Antibody design against a Sulfuricurvum nucleotidyltransferase family protein

How can antibody loops cover a site that mixes oily side chains with acids and bases? Burying nonpolar surface pays, but burying a charge without a partner costs. The target is a nucleotidyltransferase family protein from an unclassified Sulfuricurvum, possibly just one domain of it.

Target sequence: MTKSLILNFLQQNKEMIKTKYQVKQIGLFGSYVKGLETDESDIDILVDMPSSFDNYYDLKEFLESSLQKRVDLGLIGTVREHLKEKILSEVEYVR

Starting antibody Fv: VH: QVQLVESGGVVVQPGGSLRLSCAASGFDLDLFGLHWVRQAPGKGLEWVSLILLPPDLTHYSDSVKGRFTISRDNSKNSLYLQMNSLRTEDTALYYCAKGSRFVTFSPGLDAWGQGTLVTVSS VL: QSVLTQPPSASGTPGQRVTISCSGSSAIPGRSDFNWYQHLPGTAPKLLIYSNRRRPSGVPDRFSGSKSGTSASLAISGLQSEDEADYYCAAMGHRKPNVFGGGTKLTVL

Predicted structure:
């Protein structure tokens, strides 16, 4: 599992993800985007989406089953203000 | 030091309403998922509700959905549970609890209050 | 029937190793993390294990957790009298942030 494989997967599924889960943006951050991942690293994904626990859960399950790895799915609105700048500076969104 | 202190538990009649409070200290309320968990007499723990900040994302167990509303007030560093249309099966010790990781829903609950007792009886 | 099934009781003598099982139904996602809580009567529940096997600061290393598929296990080595408590497993269920097992009452003989 690599940065490129994750980003290609997100890109290929972008339109479905946006439509089905009402996601405005989806991107990769954390250890995988920085090339610091280990075999035990969770995939850190950031989304901009409306507040819906069902959609959040369904998206998390879709990502985990598709990538066959644990996904730490973050909502951009829940990110602490001083951590927000750091995360946003490293996140790579798909177009 | 992280602390959670619940209050507001009293005896109420079926069909009544009650608001529980949870005063938080030692952490920033808006960085973690906050939960209500209850324990009926002689029973195990039951998850009740979650709020994750911001935007406020709320979720409820099926047993309380439509009757209970979780909310917060950041200026008071406090969590609330508004309970309406109370039933005898809502009798329980109600805990508030804090998740261990921000931005996720399945963290361990690493801080709990002492609980506040709600008794729903005629 | 509970989504997470635990034996209602367990026992051991001081110094022994005791394990407590937690079996998930099909309602538990296969990648769901398991947490464990110790609950002493009259006190708040305490997180013992999170993310299947990790211990919070202050939890002795004689407490350990493991996971296999949708099942989890808590092991307590070097059993002590203060370990007498109720123990709960928990995991994310289908569209549920937390589902608790029914609890196991551990008696130290």

All structures and binding changes here are computed, not measured. Numbering is sequential along each chain, and antibody residues are marked heavy or light. The starting Fv is the initial running best.

Design 1. What does light R95P do in CDR-L3? Prediction: binding is expected to weaken greatly. Light R95 rests against target D54 and Y57 and forms salt bridges with target D54 and D58. The variant has no reliable modelled pose, but proline cannot pair with those acids and also constrains the backbone.

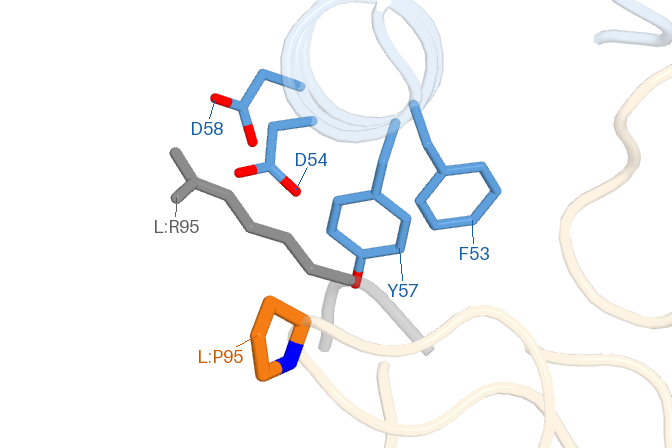
Light R95P laid onto the earlier pose near target D54, Y57 and D58, with the old side chain gray, the new orange and target residues blue. Each close-up shows one of several predicted models, with close polar atoms joined by dashes; the text follows the consensus of the predictions, so the two can differ.

Design 2. How does light G93I, in the same loop, fare? Prediction: it is predicted to weaken binding. The glycine's backbone hydrogen-bonds to target Y57. The variant's placement is uncertain; branched isoleucine may disfavor the loop shape behind that bond.

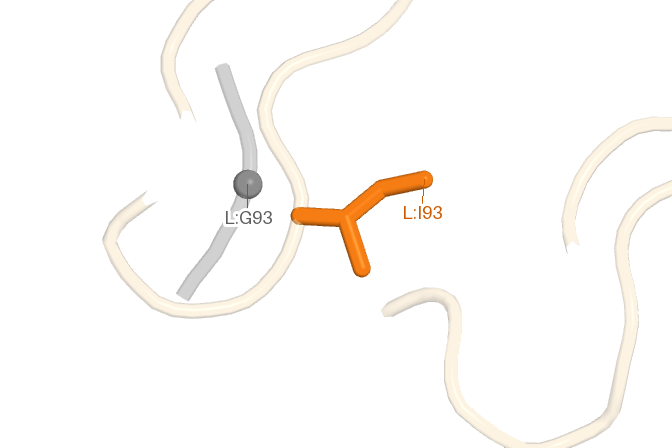
Light G93I, with no target residue close enough to draw.

Design 3. What follows from heavy L31K, heavy H59R and light R95N? Prediction: modelled affinity falls sharply. Heavy L31 touches target R80 and heavy H59 touches target F53, so new positive charges would arrive beside a base and a nonpolar ring. Light N95 cannot form salt bridges. Any of these could matter, and no dependable pose emerges.

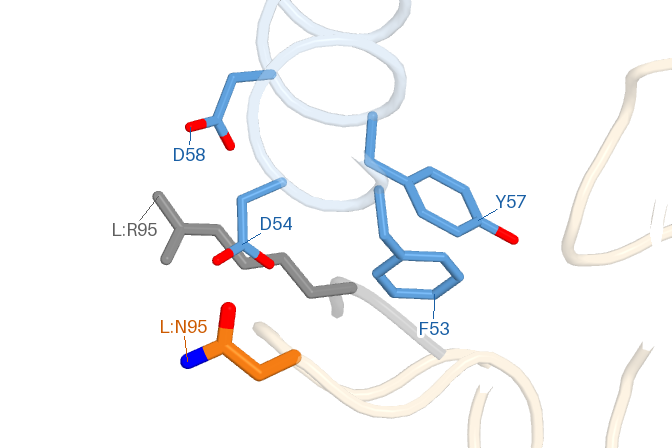
Light R95N with target F53, D54, Y57 and D58.

Design 4. What about heavy H59A, light D33E and light P97L? Prediction: predicted affinity falls. Heavy H59 and light P97 both contact target F53, while light D33 pairs with target R70. Less cover for the ring or a misplaced acid might be responsible, but the new arrangement is unresolved.

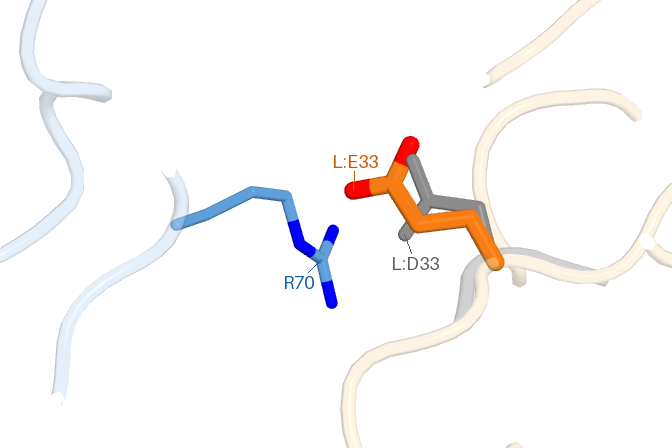
Light D33E laid onto the earlier pose beside target R70.

Design 5. How do heavy L57F, heavy V103F and light H94R compare? Prediction: together they are predicted to strengthen binding, and become the running best. In CDR-H2, heavy F57 keeps leucine's contacts with target S51, S52 and F53 and adds P50, Y56 and L75. In CDR-H3, heavy F103 extends beyond target V79 to L46, G74 and I87. Light R94 stays against target Y57 and gains a salt bridge with E61. Wider nonpolar contact and charge pairing are both plausible contributors.

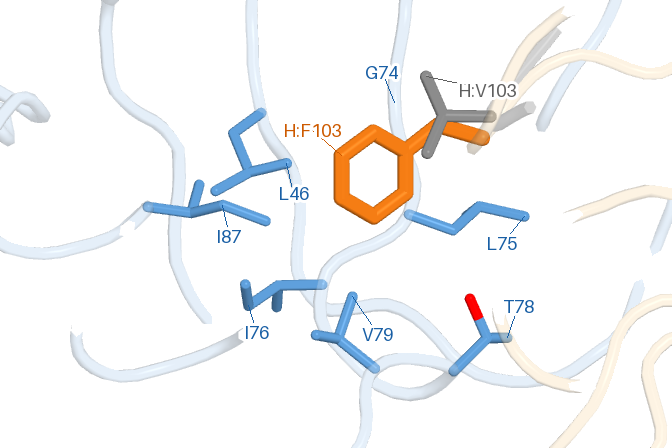
Heavy V103F with target L46, G74, V79 and I87.

Design 6. What happens with heavy D30E, light R94D and light P97L? Prediction: computed affinity drops. The pose shifts. Heavy E30 retains the salt bridge to target R80, but light D94 loses steady contact with target Y57 and E61, as does light L97 with target F53. Repulsion between light D94 and target E61 may contribute.

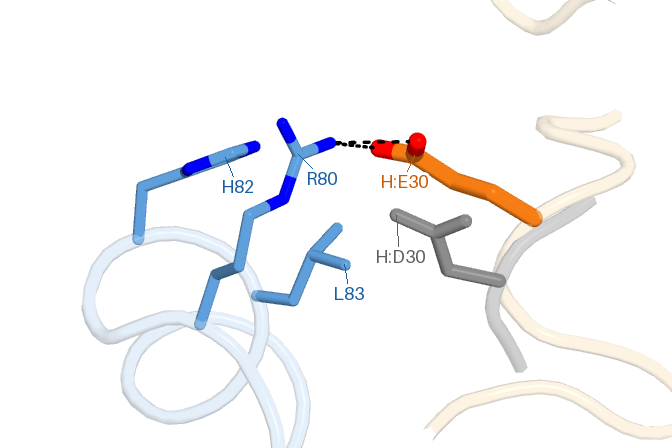
Heavy D30E near target R80, H82 and L83, with the old binder laid onto the new pose.

Design 7. Where do heavy D56N, heavy F57W and light R95L lead? Prediction: binding is predicted to weaken markedly. Heavy D56 only grazes target S51, whereas heavy F57 is surrounded by target residues that tryptophan might crowd. Light L95 cannot keep the salt bridge to target D58. No trustworthy pose is available to separate these effects.

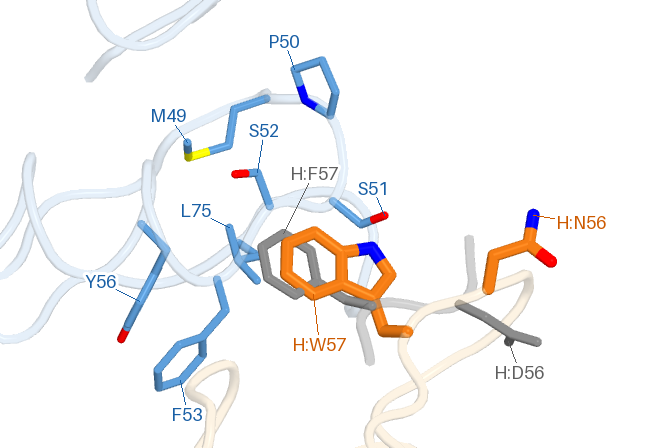
Heavy F57W and D56N near target P50, S51, F53, Y56 and L75.

Design 8. What does heavy R101K do in CDR-H3? Prediction: predicted affinity rises, making this the running best. Arginine pairs with target D72; lysine pairs with both target D72 and D42, perhaps because its compact charged tip fits between them. Light R31 also gains a backbone hydrogen bond to target R70, while heavy L53 loses one to target T78.

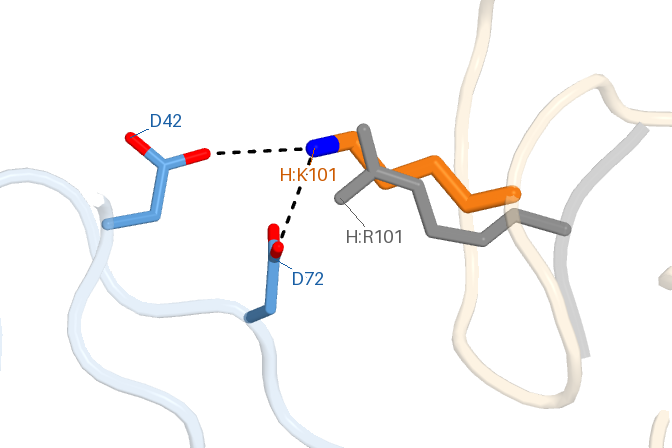
Heavy R101K with target D42 and D72.

Design 9. How does light R31N affect CDR-L1? Prediction: it is predicted to weaken binding substantially. Arginine lies along target E64 and Q68, hydrogen-bonding to Q68 and, through a backbone bond, to R70. Asparagine offers only a hydrogen bond to target E64, probably for lack of reach. Heavy K101 also loses target D42.

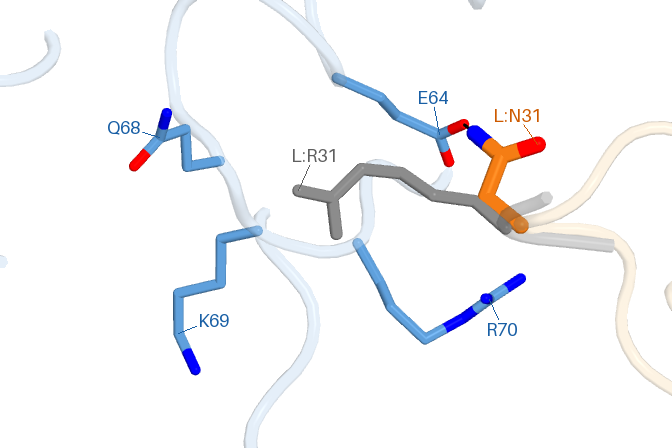
Light R31N with target E64, Q68, K69 and R70.

Design 10. And heavy P55L in CDR-H2? Prediction: modelled affinity falls steeply. Proline just brushes target T78, and leucine just brushes target G77. Nearby, however, heavy L52 leaves target L75 and heavy T58 loses its backbone hydrogen bond to target S51. This suggests that proline shapes the loop for its neighbors.

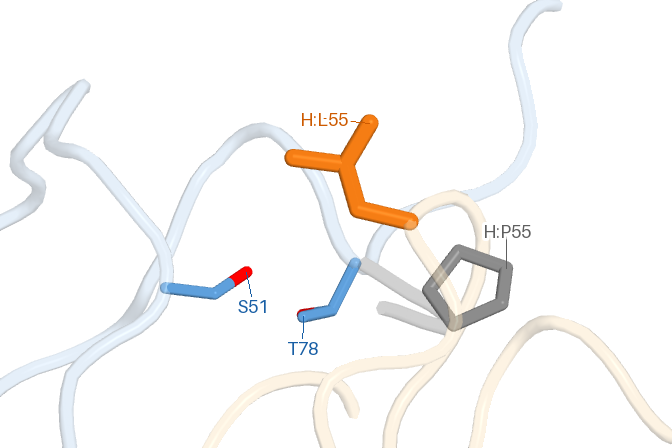
Heavy P55L with target S51 and T78.

Design 11. What comes of heavy F103L, T104V and F105I in CDR-H3? Prediction: the set is predicted to strengthen binding and becomes the running best. Heavy L103 trades the ring's broad nonpolar contacts for a backbone-to-backbone hydrogen bond with target L75. Heavy V104, like threonine, touches the target only lightly. Heavy I105 keeps target F53 and Y56, adding contact with L75 and a backbone hydrogen bond to Y56. Aliphatic side chains may let the loop settle closer, though no replacement is isolated.

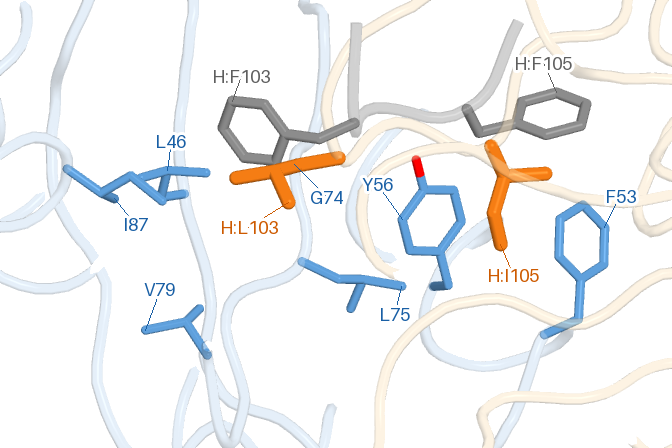
Heavy F103L and F105I with target L46, F53, Y56, L75 and I87.

Design 12. How do heavy L31M, F57Y and F102W fare? Prediction: there is a large fall in predicted affinity. Heavy M31 adds target I87 to leucine's contact with L83, and heavy W102 stays on target I87. Heavy Y57 hydrogen-bonds to the backbone of target S52 and F53 but leaves Y56, and heavy I105 loses its bond to that same tyrosine. Disturbance around target Y56 may matter, although the contacts hardly explain so large a change.

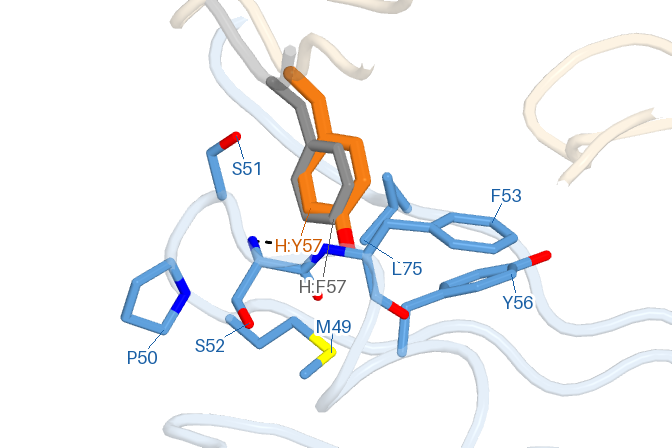
Heavy F57Y with target S52, F53, Y56 and L75.

Design 13. What about heavy L52F, heavy P54L and light R94N? Prediction: predicted affinity is essentially unchanged, so the running best stands. Heavy F52 keeps target L75. Heavy L54 exchanges a backbone hydrogen bond with target T78 for contact with G77. Light N94 gives up the salt bridge to target E61 but gains a backbone hydrogen bond to Y57. New CDR-H2 bonds to target S51 may offset the losses.

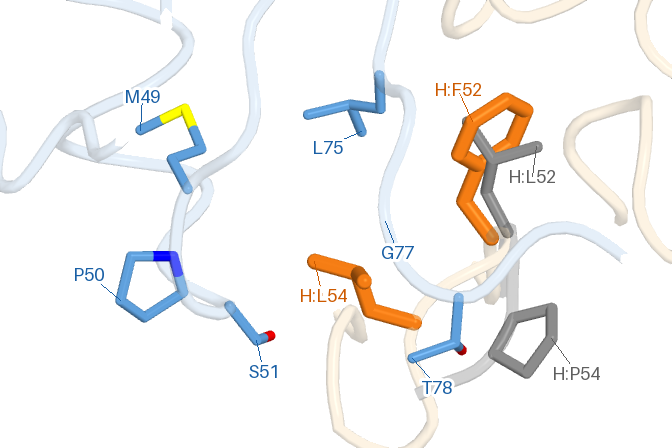
Heavy P54L and L52F near target L75, G77 and T78.

Design 14. What does heavy D56S do? Prediction: computed affinity holds about level, and the running best is retained. Both residues only skim target S51, so the acid appears to contribute little.

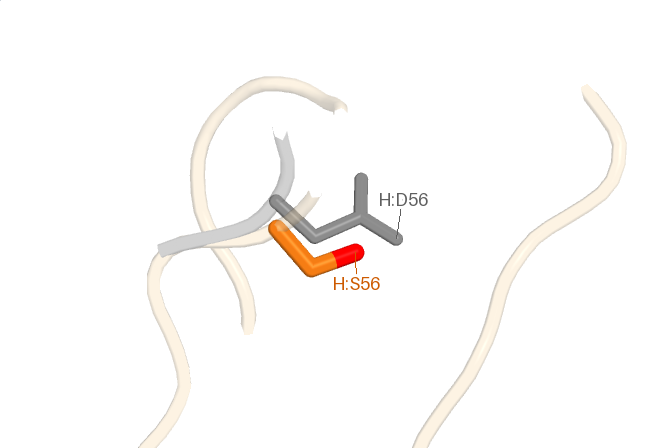
Heavy D56S, with no target residue close enough to draw.

Design 15. What does heavy T58I do in the same loop? Prediction: the replacement is predicted to weaken binding. Its backbone hydrogen bond to target S51 survives, but heavy I105 loses its bond to target Y56. The local contacts do not explain the result.

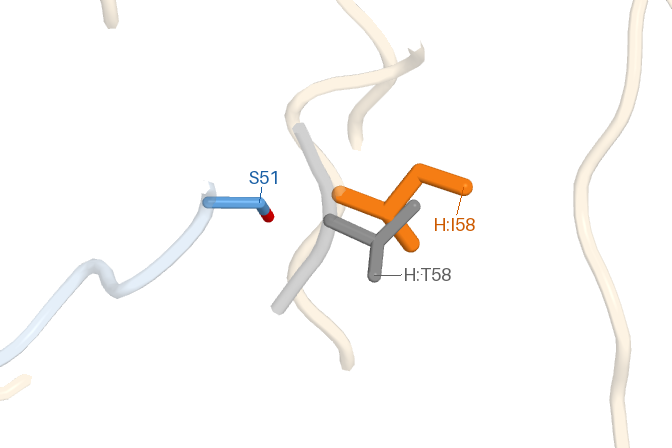
Heavy T58I with target S51.

Design 16. How do heavy P55Q, heavy V104Y and light R94L compare? Prediction: predicted affinity declines. Heavy Y104 makes firmer contact than valine with target D72, L73 and G74 and hydrogen-bonds to D44. Light L94 keeps target Y57 but loses E61. Heavy Q55 remains peripheral, while heavy L53 leaves target L75 and I76 and heavy P54 loses its bond to target T78. Removing the proline may again unsettle CDR-H2.

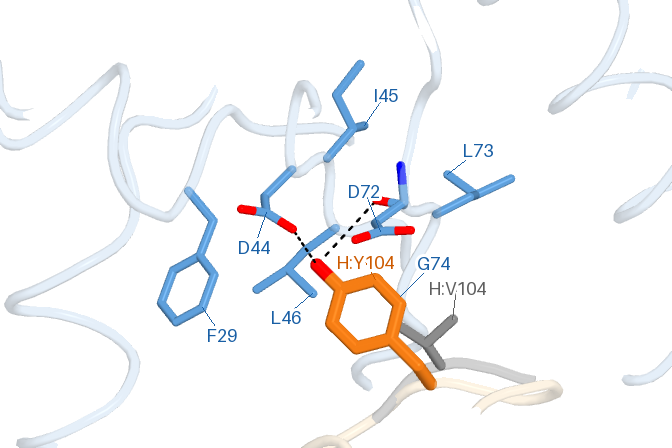
Heavy V104Y with target D44, D72, L73 and G74.

The best overall is design 11, with a confidently modelled interface and predicted binding far stronger than the start's. It carries heavy L57F, R101K, V103L, T104V and F105I, and light H94R.

Final Fv: VH: QVQLVESGGVVVQPGGSLRLSCAASGFDLDLFGLHWVRQAPGKGLEWVSLILLPPDFTHYSDSVKGRFTISRDNSKNSLYLQMNSLRTEDTALYYCAKGSKFLVISPGLDAWGQGTLVTVSS VL: QSVLTQPPSASGTPGQRVTISCSGSSAIPGRSDFNWYQHLPGTAPKLLIYSNRRRPSGVPDRFSGSKSGTSASLAISGLQSEDEADYYCAAMGRRKPNVFGGGTKLTVL

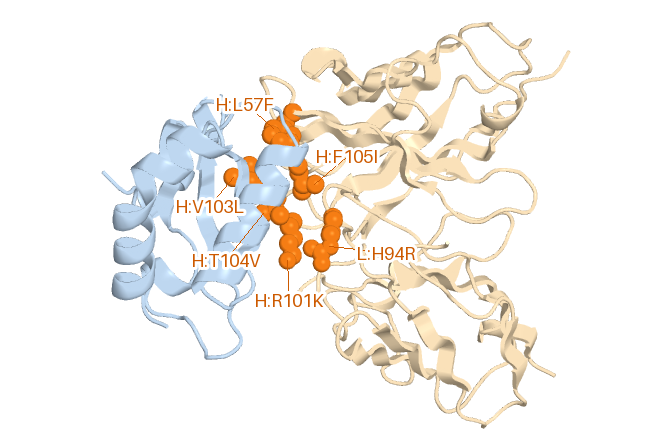
The final complex, with the target pale blue, the binder pale orange and side chains that differ from the start as orange spheres.

What does this target want? The predictions favor nonpolar cover over target F53, Y56 and L75, supplied by phenylalanine at heavy 57 and isoleucine at heavy 105, with aliphatic residues at heavy 103 and 104. Around that patch, they favor lysine at heavy 101 for target D72, a long arginine at light 31 along target E64 and Q68, and arginine at light 95 for target D54 and D58. Arginine at light 94 suits target E61 but appears replaceable, and aspartates at heavy 30 and light 33 pair with target R80 and R70.

The predictions also favor keeping heavy P55, heavy T58 and light G93, and disfavor removing light R95 or shortening light R31. Larger or more polar rings at heavy 57 and an acid at light 94 look unfavorable too, though these appear only alongside other replacements.